The target is a CesT family type III secretion system chaperone: MNAQFEYLVKQVLLAIGLELEPTPEGLYIMEVDGKLDIYLSCHEEKWVLLYCELGEVNDESKILAATNLFGKEWPAHIIGQYEEKIIFWSQHCLDSLTPVELKSWLERFIQDAEGQLSELLAFDIGE

The starting antibody Fv, numbered sequentially along its heavy (H:) and light (L:) chains: VH: QVQLQESGAELMKPGASVKLSCKTSGYNFTSSKIEWLKQRPGHGLEWVGEIFPGTGNTKYNEKFKGRATFTADTSSNMAYMQLSSLTTEDSAIYYCARGSISDLRGLKYWGQGTSVTVSS VL: DIVMTQSPSSLSVSAGEKVTLSCKSSQSLSDDLPPLNYLAWYQQKPGQAPKLLIYGASVRASGVPDRFTGSGSGTDFTLTISSVQAEDLAVYYCQNRYYYPYTFGAGTKLELK

Modelled complex:
């Protein structure tokens, strides 16, 4: 468990008024609107990773993985496919990340993930 | 809130087919999986398989492949399991359950179970 | 198929005692990135559907009392009840959520003396 990472997350959780304990492995799992699980972890003591699953696709759903996230914001948010799952993820260097930046990034990541889920549901229902 | 209501008890003969239903409400039916489970008295729980109603994708436990068929009707929010070539070993309570998008969360919402009795 | 082995098969304890239930899998249920443990615990009382207690090996589902604690990784998992109460009489199942089929253990029956 990285102490700098734990400090950063603790500050953000206090700022948003959320009580959340990490897993023994140091992973934070945040449930959003009863539909999405947002994962927040530290990788190789260098990277902060935000990650969620948006649903399942069949083998023909490579079109759903096409990126429309040509954003001007850092870090970039990436949509892709891993096995049968639609994956939405982003990462940032731990050493240069502040609590204010993490909070802003987390809020933007959640907002963008919800937007992607809404687009996928609209296609599935036959918009 | 979220509810899964299963069909009533079934009394069947060996070799017949049965179709069990699971009516869902209180959530978006197309956005999460429906999983089917079997429980025989004294034998614990057995995963039969799953369907993702949004895409129609299915996965079956190999023990039931070829005999179990999952379908979903998104206009009525109904999931179905058909089990063919019944034997007395198929006598059990069958559950439908709903998970989240992520498999990590397990099965939070369960139907009340449907008893199937197969007697010779 | 991933085989889930639970022990003991049954357990009789006094109210207020600490109990530890074991669940072992024939294959690792853990990923490294993100570090997830694909193991769930359920409680089932007579005549009822199972109730989810723990997911991710260690995360309590909402509404589950603090006395229930899940732990473990890889192939070895435990469910601990820090102070058993009368309403905890049930059969406890662990379930592999790592890969199909999502197999269950045979269960551990908890009884009070």
């Amino acid at each position: 468990m990285n102490a700098q990472f734990e400090y950063l997350v603790k500050q953000v959780l206090l700022a948003i008024g959320l009580e959340l304990e990490p897993t023994p492995e140091g992973l934070y799992i945040m449930e959003v609107d009863g539909k999405l699980d947002i994962y927040l972890s530290c990788h190789e003591e260098k990277w902060v990773l935000l990650y969620c699953e948006l649903g399942e696709v069949n083998d023909e759903s490579k079109i759903l993985a096409a990126t429309n996230l040509f954003g001007k914001e850092w870090p970039a948010h990436i949509i892709g496919q891993y096995e049968e799952k639609i994956i939405f993820w982003s990462q940032h260097c731990l050493d240069s990340l502040t609590p204010v930046e993490l909070k802003s990034w987390l809020e933007r990541f959640i907002q963008d993930a919800e937007g992607q889920l809404s687009e996928l549901l609209a296609f599935d229902i036959g918009e | 809130q979220v509810q899964l209501q299963e069909s009533g008890a079934e009394l069947m003969k060996p070799g017949a087919s049965v179709k069990l239903s699971c009516k869902t409400s209180g959530y978006n039916f197309t956005s999460s999986k429906i999983e089917w489970l079997k429980q025989r008295p004294g034998h614990g729980l057995e995963w039969v398989g799953e369907i993702f109603p949004g895409t129609g994708n299915t996965k079956y436990n190999e023990k039931f492949k070829g005999r179990a068929t999952f379908t979903a009707d998104t206009s009525s929010n109904m999931a179905y399991m058909q089990l063919s070539s019944l034997t007395t070993e198929d006598s059990a309570i069958y559950y439908c359950a709903r998970g989240s998008i992520s498999d990590l969360r397990g099965l939070k919402y369960w139907g009340q179970g449907t008893s199937v009795t197969v007697s010779s | 198929d991933i085989v889930m082995t639970q022990s003991p098969s049954s357990l009789s304890v006094s109210a207020g005692e600490k109990v530890t239930l074991s669940c072992k899998s024939s294959q690792s249920l853990s990923d490294d990135l993100p570090p997830l443990n694909y193991l769930a615990w359920y409680q089932q009382k007579p005549g009822q559907a199972p109730k989810l207690l723990i997911y991710g090996a260690s995360v309590r589902a909402s509404g589950v009392p603090d006395r229930f604690t899940g732990s473990g990784s890889g192939t070895d998992f435990t469910l601990t009840i820090s102070s058993v109460q009368a309403e905890d009489l049930a059969v406890y199942y662990c379930q592999n959520r790592y890969y199909y089929p999502y197999t269950f253990g045979a269960g551990t029956k908890l009884e009070l003396k």

Every structure and outcome here is a computed prediction, with no measured affinity behind it.

## Mutant 1: H:T30R and H:S100R

H:T30 in CDR-H1 has no lasting target contact, and H:S100 in CDR-H3 only grazes D37 (target residues carry no prefix). What happens when both become arginine?

The mutant ranks far higher than the start and becomes the parent sequence. H:R30 hydrogen-bonds to the L121 backbone. H:R100 forms salt bridges with E31 and D37, lies against G34 and hydrogen-bonds to the L36 backbone. Arginine's charge and reach probably suit these acidic strands, though this mutant alone cannot divide the credit.

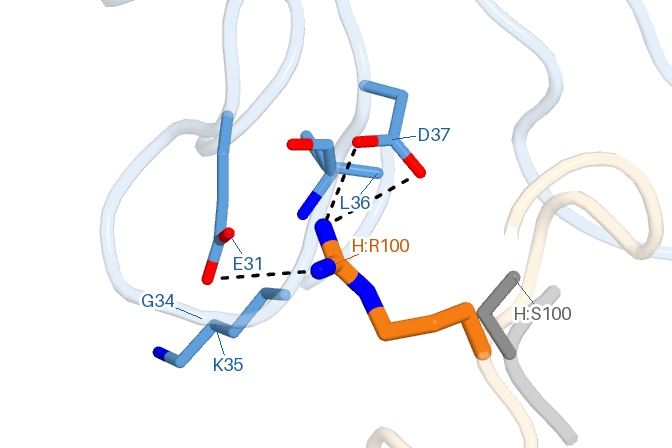
H:S100R near E31, G34, L36 and D37, with the old side chain gray, the new one orange and target residues blue. Each close-up shows one of several predicted models, with close polar atoms joined by dashes; the description keeps to bonds found in a majority of the models.

## Mutant 2: H:F52I

The H:F52 ring in CDR-H2 rests on L121, in a target helix. Can isoleucine do the same job?

This mutant ranks far lower than the parent sequence. H:I52 finds no stable contact, H:R30 loses its hydrogen bond, and H:I101 leaves L117. The shorter, branched side chain may fail to support its neighbors against the helix.

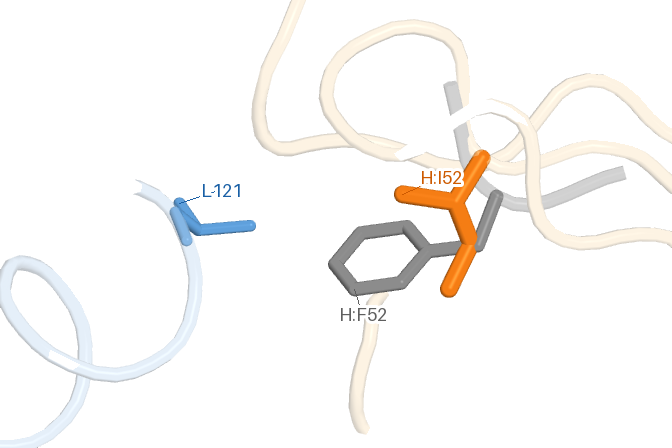
H:F52I beside L121.

## Mutant 3: H:D103P

H:D103 in CDR-H3 sits near E56, which is also negative. How does proline fare here?

It ranks higher, and H:P103 joins the parent sequence. Proline only brushes E53, and some packing is lost, including that of H:F52 against L121. The gain plausibly comes from removing charge repulsion, and perhaps from stiffening the loop.

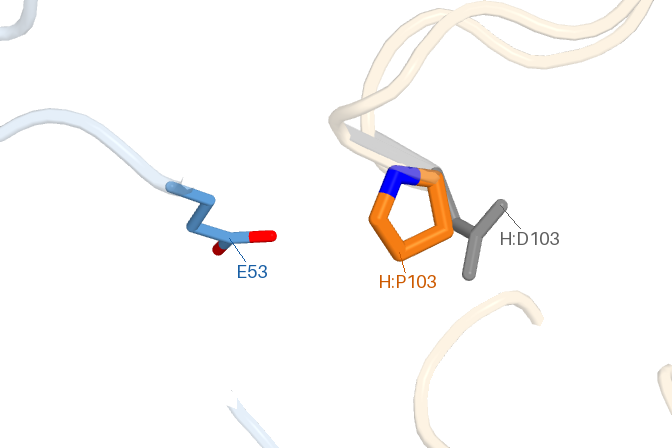
H:D103P beside E53.

## Mutant 4: H:R30T

H:R30 now lies along L121 and I125 and hydrogen-bonds to the L121 backbone. What follows from restoring threonine?

The reversion ranks far lower. H:T30 scarcely reaches L121, H:N28 leaves K35, and H:R100 loses its bond to L36. This single substitution shows that H:R30 matters in its own right, probably because it is long enough to reach the helix.

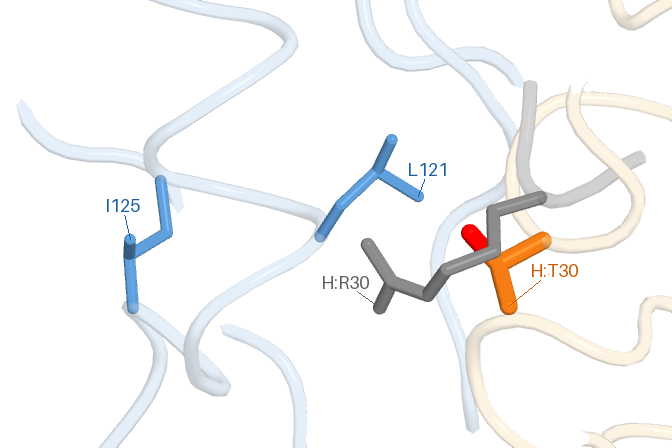
H:R30T with L121 and I125.

## Mutant 5: H:K33R and H:R105K

H:K33 in CDR-H1 forms a salt bridge with E56, as H:R105 in CDR-H3 does with D37. Are lysine and arginine interchangeable here?

Although both charges are preserved, the mutant ranks far lower. H:R33 still pairs with E56, and H:K105 pairs with E31 and D37. Packing is lost between H:S31 and K35 and between L:P34 and L49, but other contacts appear, so the size of the drop is not well explained.

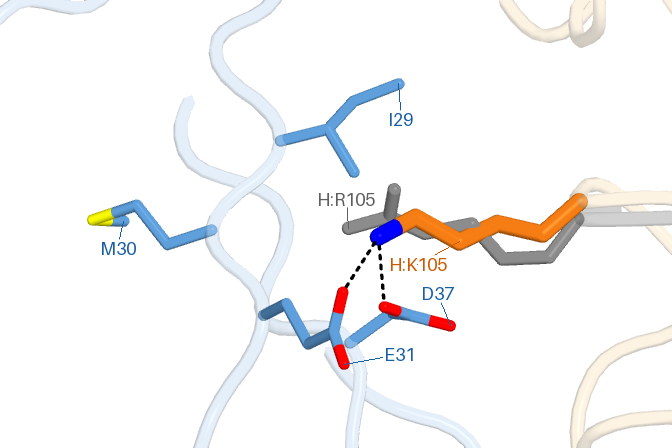
H:R105K near I29, M30, E31 and D37.

## Mutant 6: H:G54S and L:L33R

H:G54 in CDR-H2 skims L121 and D124, while L:L33 in CDR-L1 sits against H43 and L49. What do polar replacements bring?

Together they rank far lower. H:S54 hydrogen-bonds to D124, and L:R33 bonds to Q91 while staying on H43. However, the L49 contact goes, as do the H:R30 bond to L121 and CDR-H1 packing against K35. These losses seem to outweigh the new bonds, and either substitution could be responsible.

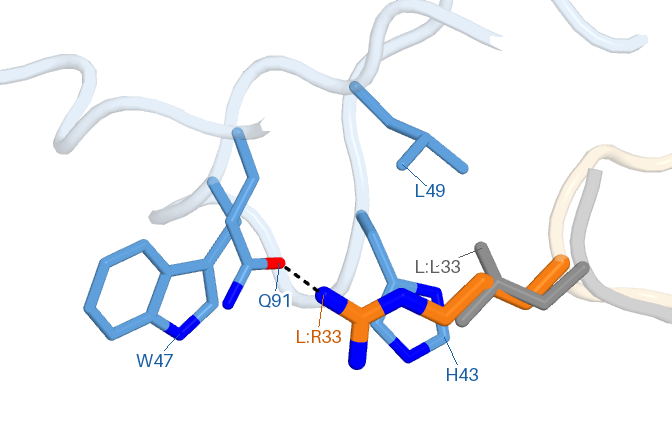
L:L33R among H43, W47, L49 and Q91.

## Mutant 7: H:R105Y

H:R105 lies against D37 and pairs with its charge. What is the effect of tyrosine?

The result ranks far lower, and the antibody cannot be placed reliably on the target. A neutral ring cannot form the salt bridge, which is a likely cause, though its bulk may also matter.

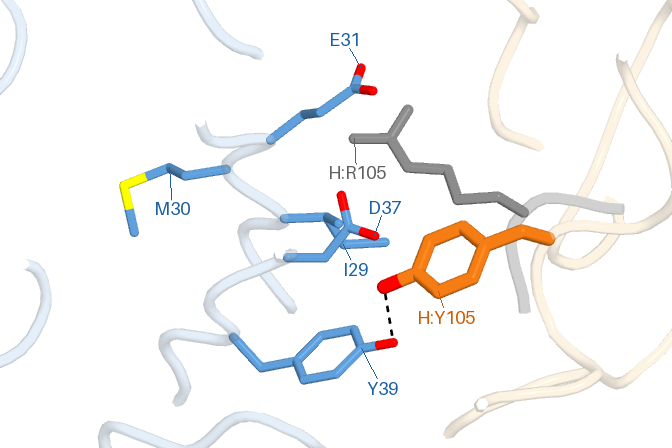
H:R105Y with I29, E31, D37 and Y39.

## Mutant 8: H:F52Y and L:P34L

In the parent sequence, H:F52 only grazes L121, and L:P34 in CDR-L1 nestles against Y39, L49 and Y51. How do tyrosine and leucine compare?

The pair ranks lower. H:Y52 makes only glancing contacts with L54, L117 and L121. L:L34 keeps Y39 and Y51 but trades L49 for L27, while L:L33 moves from H43 and L49 to Y51. Losing proline may reshape the loop, although the added hydroxyl at H:52 cannot be ruled out.

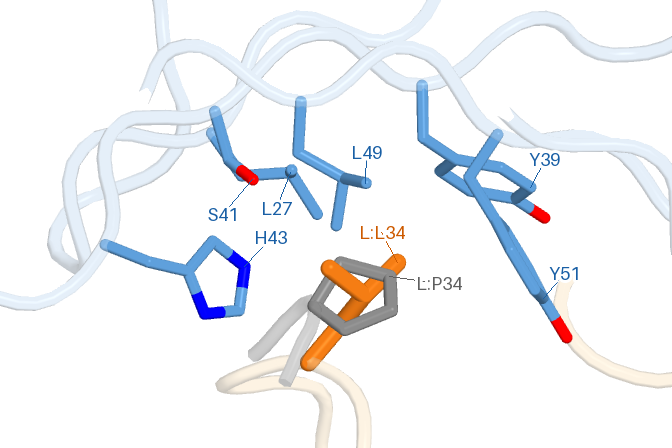
L:P34L near L27, Y39, L49 and Y51.

## Mutant 9: L:L36Y

L:L36 in CDR-L1 touches the target's L27 and Y39. What does an aromatic ring do in its place?

Tyrosine ranks far lower and yields no dependable model of the complex. There are no contacts to inspect, but a reasonable guess is that the ring is too large for the space beside Y39.

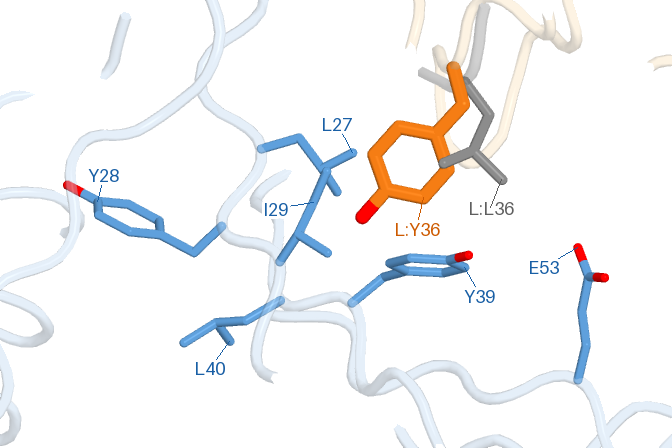
L:L36Y laid onto the parent sequence's pose, near L27, I29, Y39 and E53.

## Mutant 10: H:R100S and H:I101V

H:R100 engages E31, G34, L36 and D37, and its neighbor H:I101 rests on L54 and L117. What if both are shortened?

The mutant ranks far lower, with its position on the target uncertain. Serine cannot supply arginine's salt bridges, which is probably costly, but valine may also fall short of the leucines. The effects are not separated here.

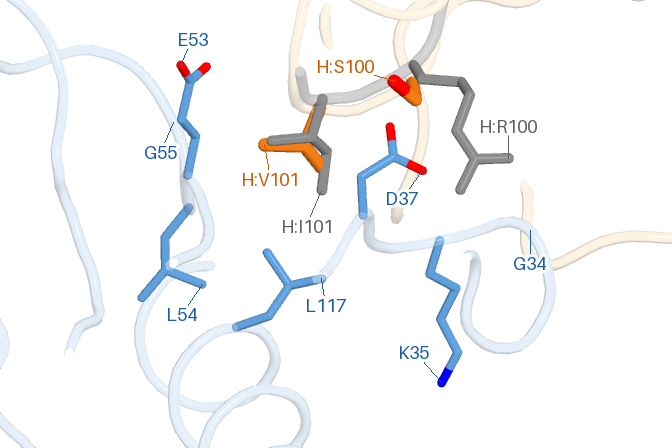
H:R100S and H:I101V with G34, D37, L54 and L117.

## Mutant 11: H:N57R and L:Y100H

H:N57 in CDR-H2 lightly touches the loop from E56 to N58, and L:Y100 in CDR-L3 hydrogen-bonds to E56. Where do arginine and histidine leave the design?

It ranks about level with the parent sequence, which is retained. H:R57 meets N58 and forms a salt bridge with D124, but L:H100 hardly reaches E56. Hydrogen bonds from H:R30 to L121 and from L:Y99 to E84 also disappear, so gains and losses may cancel.

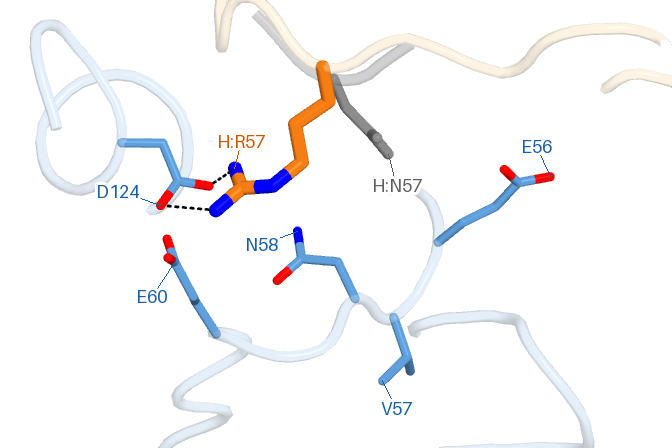
H:N57R near E56, N58 and D124.

## Mutant 12: L:L33V and L:L36I

L:L33 contacts H43 and L49, and L:L36 contacts L27 and Y39. How does CDR-L1 respond to valine and isoleucine?

This mutant ranks higher and becomes the parent sequence. L:V33 keeps only H43, and L:I36 only Y39. In the heavy chain, H:F52 regains L121, H:S102 settles against D37, and H:R100 bonds to the G34 backbone. These beta-branched residues may let the heavy chain seat better, though neither is tested alone.

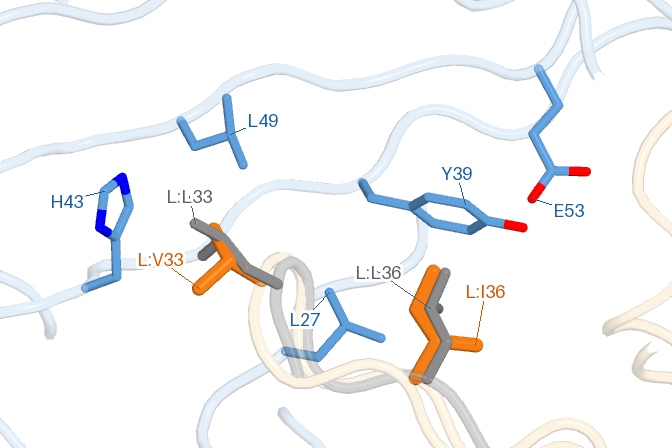
L:L33V and L:L36I with L27, Y39, H43 and L49.

## Mutant 13: H:S32N

H:S32 in CDR-H1 just brushes G34. What does the longer asparagine change?

The ranking is essentially unchanged, and serine stays. H:N32 hydrogen-bonds to the G34 backbone while H:R98 loses its own bond there, so one donor apparently just replaces another.

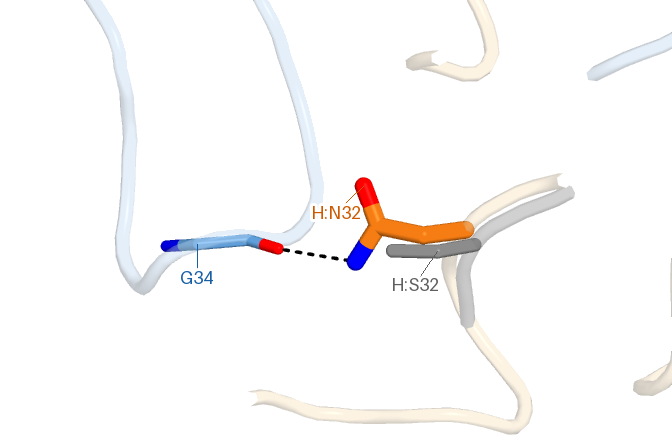
H:S32N beside G34.

## Mutant 14: H:N28D and H:S31A

H:N28 and H:S31 in CDR-H1 both lean on K35. What comes of aspartate and alanine next to this lysine?

They rank about the same as the parent sequence and are not kept. Both still touch K35, and H:D28 adds a salt bridge, while H:S102 slips off D37. The new charge pair may do little more than repay the cost of displacing water.

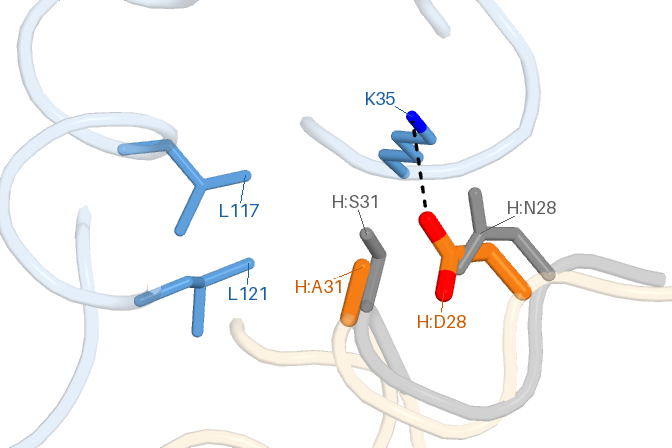
H:N28D and H:S31A with K35, L117 and L121.

## Mutant 15: L:I36W

L:I36 sits against the ring of Y39. How does tryptophan fare there?

It ranks far lower, and no trustworthy placement emerges. As with tyrosine, crowding is the likely reason, since the site accepts both leucine and isoleucine.

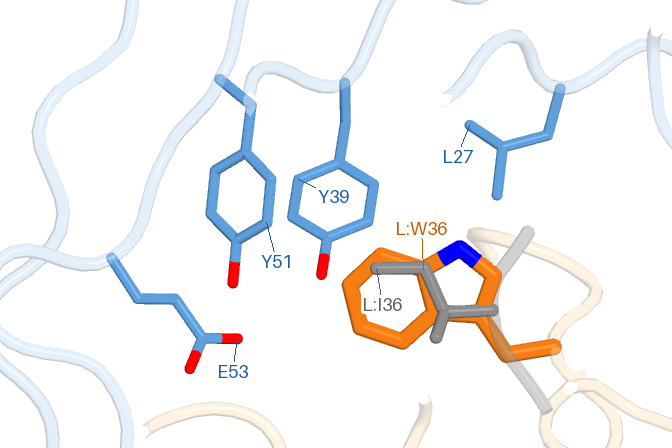
L:I36W near L27, Y39, Y51 and E53.

## Mutant 16: H:S31A and H:S32N

H:S31 rests on K35, and H:S32 grazes G34. What happens when alanine and asparagine are combined?

The mutant ranks roughly even with the parent sequence, which stands. H:A31 keeps the K35 contact, and H:N32 again takes over the G34 bond from H:R98. The hydroxyl of H:S31 thus appears dispensable.

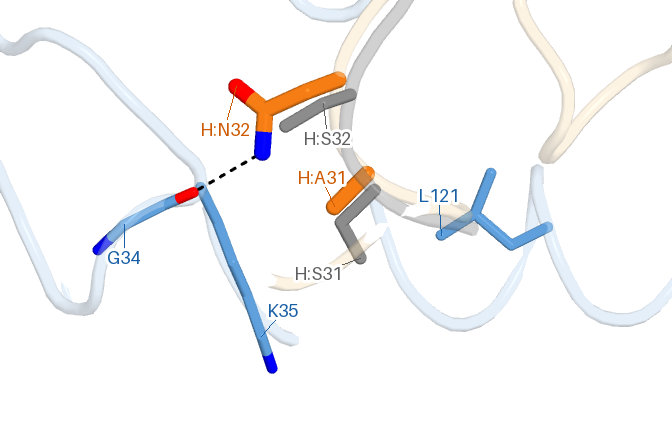
H:S31A and H:S32N with G34, K35 and L121.

## What the predictions favor

The best design is mutant 12, which carries H:T30R, H:S100R, H:D103P, L:L33V and L:L36I and ranks far higher than the start: VH: QVQLQESGAELMKPGASVKLSCKTSGYNFRSSKIEWLKQRPGHGLEWVGEIFPGTGNTKYNEKFKGRATFTADTSSNMAYMQLSSLTTEDSAIYYCARGRISPLRGLKYWGQGTSVTVSS VL: DIVMTQSPSSLSVSAGEKVTLSCKSSQSLSDDVPPINYLAWYQQKPGQAPKLLIYGASVRASGVPDRFTGSGSGTDFTLTISSVQAEDLAVYYCQNRYYYPYTFGAGTKLELK

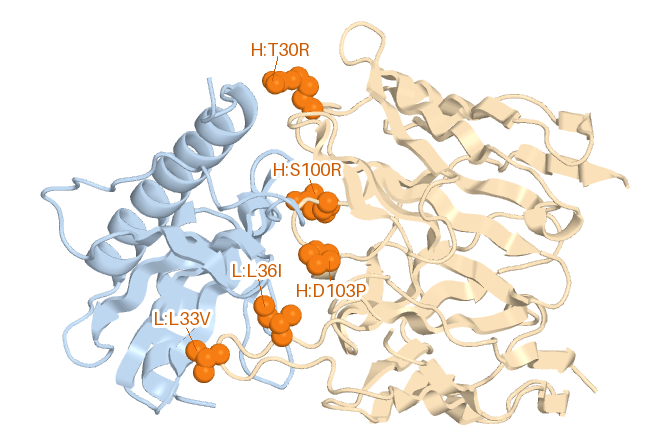
The final complex, with the target pale blue, the binder pale orange and side chains that differ from the start as orange spheres.

The predictions favor positive side chains facing the target's acids: H:R100 at E31 and D37, H:R105 at D37, H:K33 at E56, and H:K59 (never varied) at D59 and E84. Proline is preferred to aspartate at H:103. Along the helix, they favor a long arginine at H:30 and phenylalanine at H:52 against L121, with hydrophobic H:I101 on L54 and L117. In CDR-L1, they favor compact nonpolar residues, with L:V33 on H43, L:P34 on L49 and Y51, and L:I36 on Y39.

For predicted binding, avoid large aromatics at L:36, tyrosine at H:105, isoleucine at H:52 and threonine at H:30. Shortening H:100 and H:101 together, or exchanging lysine and arginine at H:33 and H:105, is also strongly disfavored. Mutants with extra polar contacts at H:28, H:32 or H:57 rank no higher, so a new bond should be weighed against the contacts it displaces.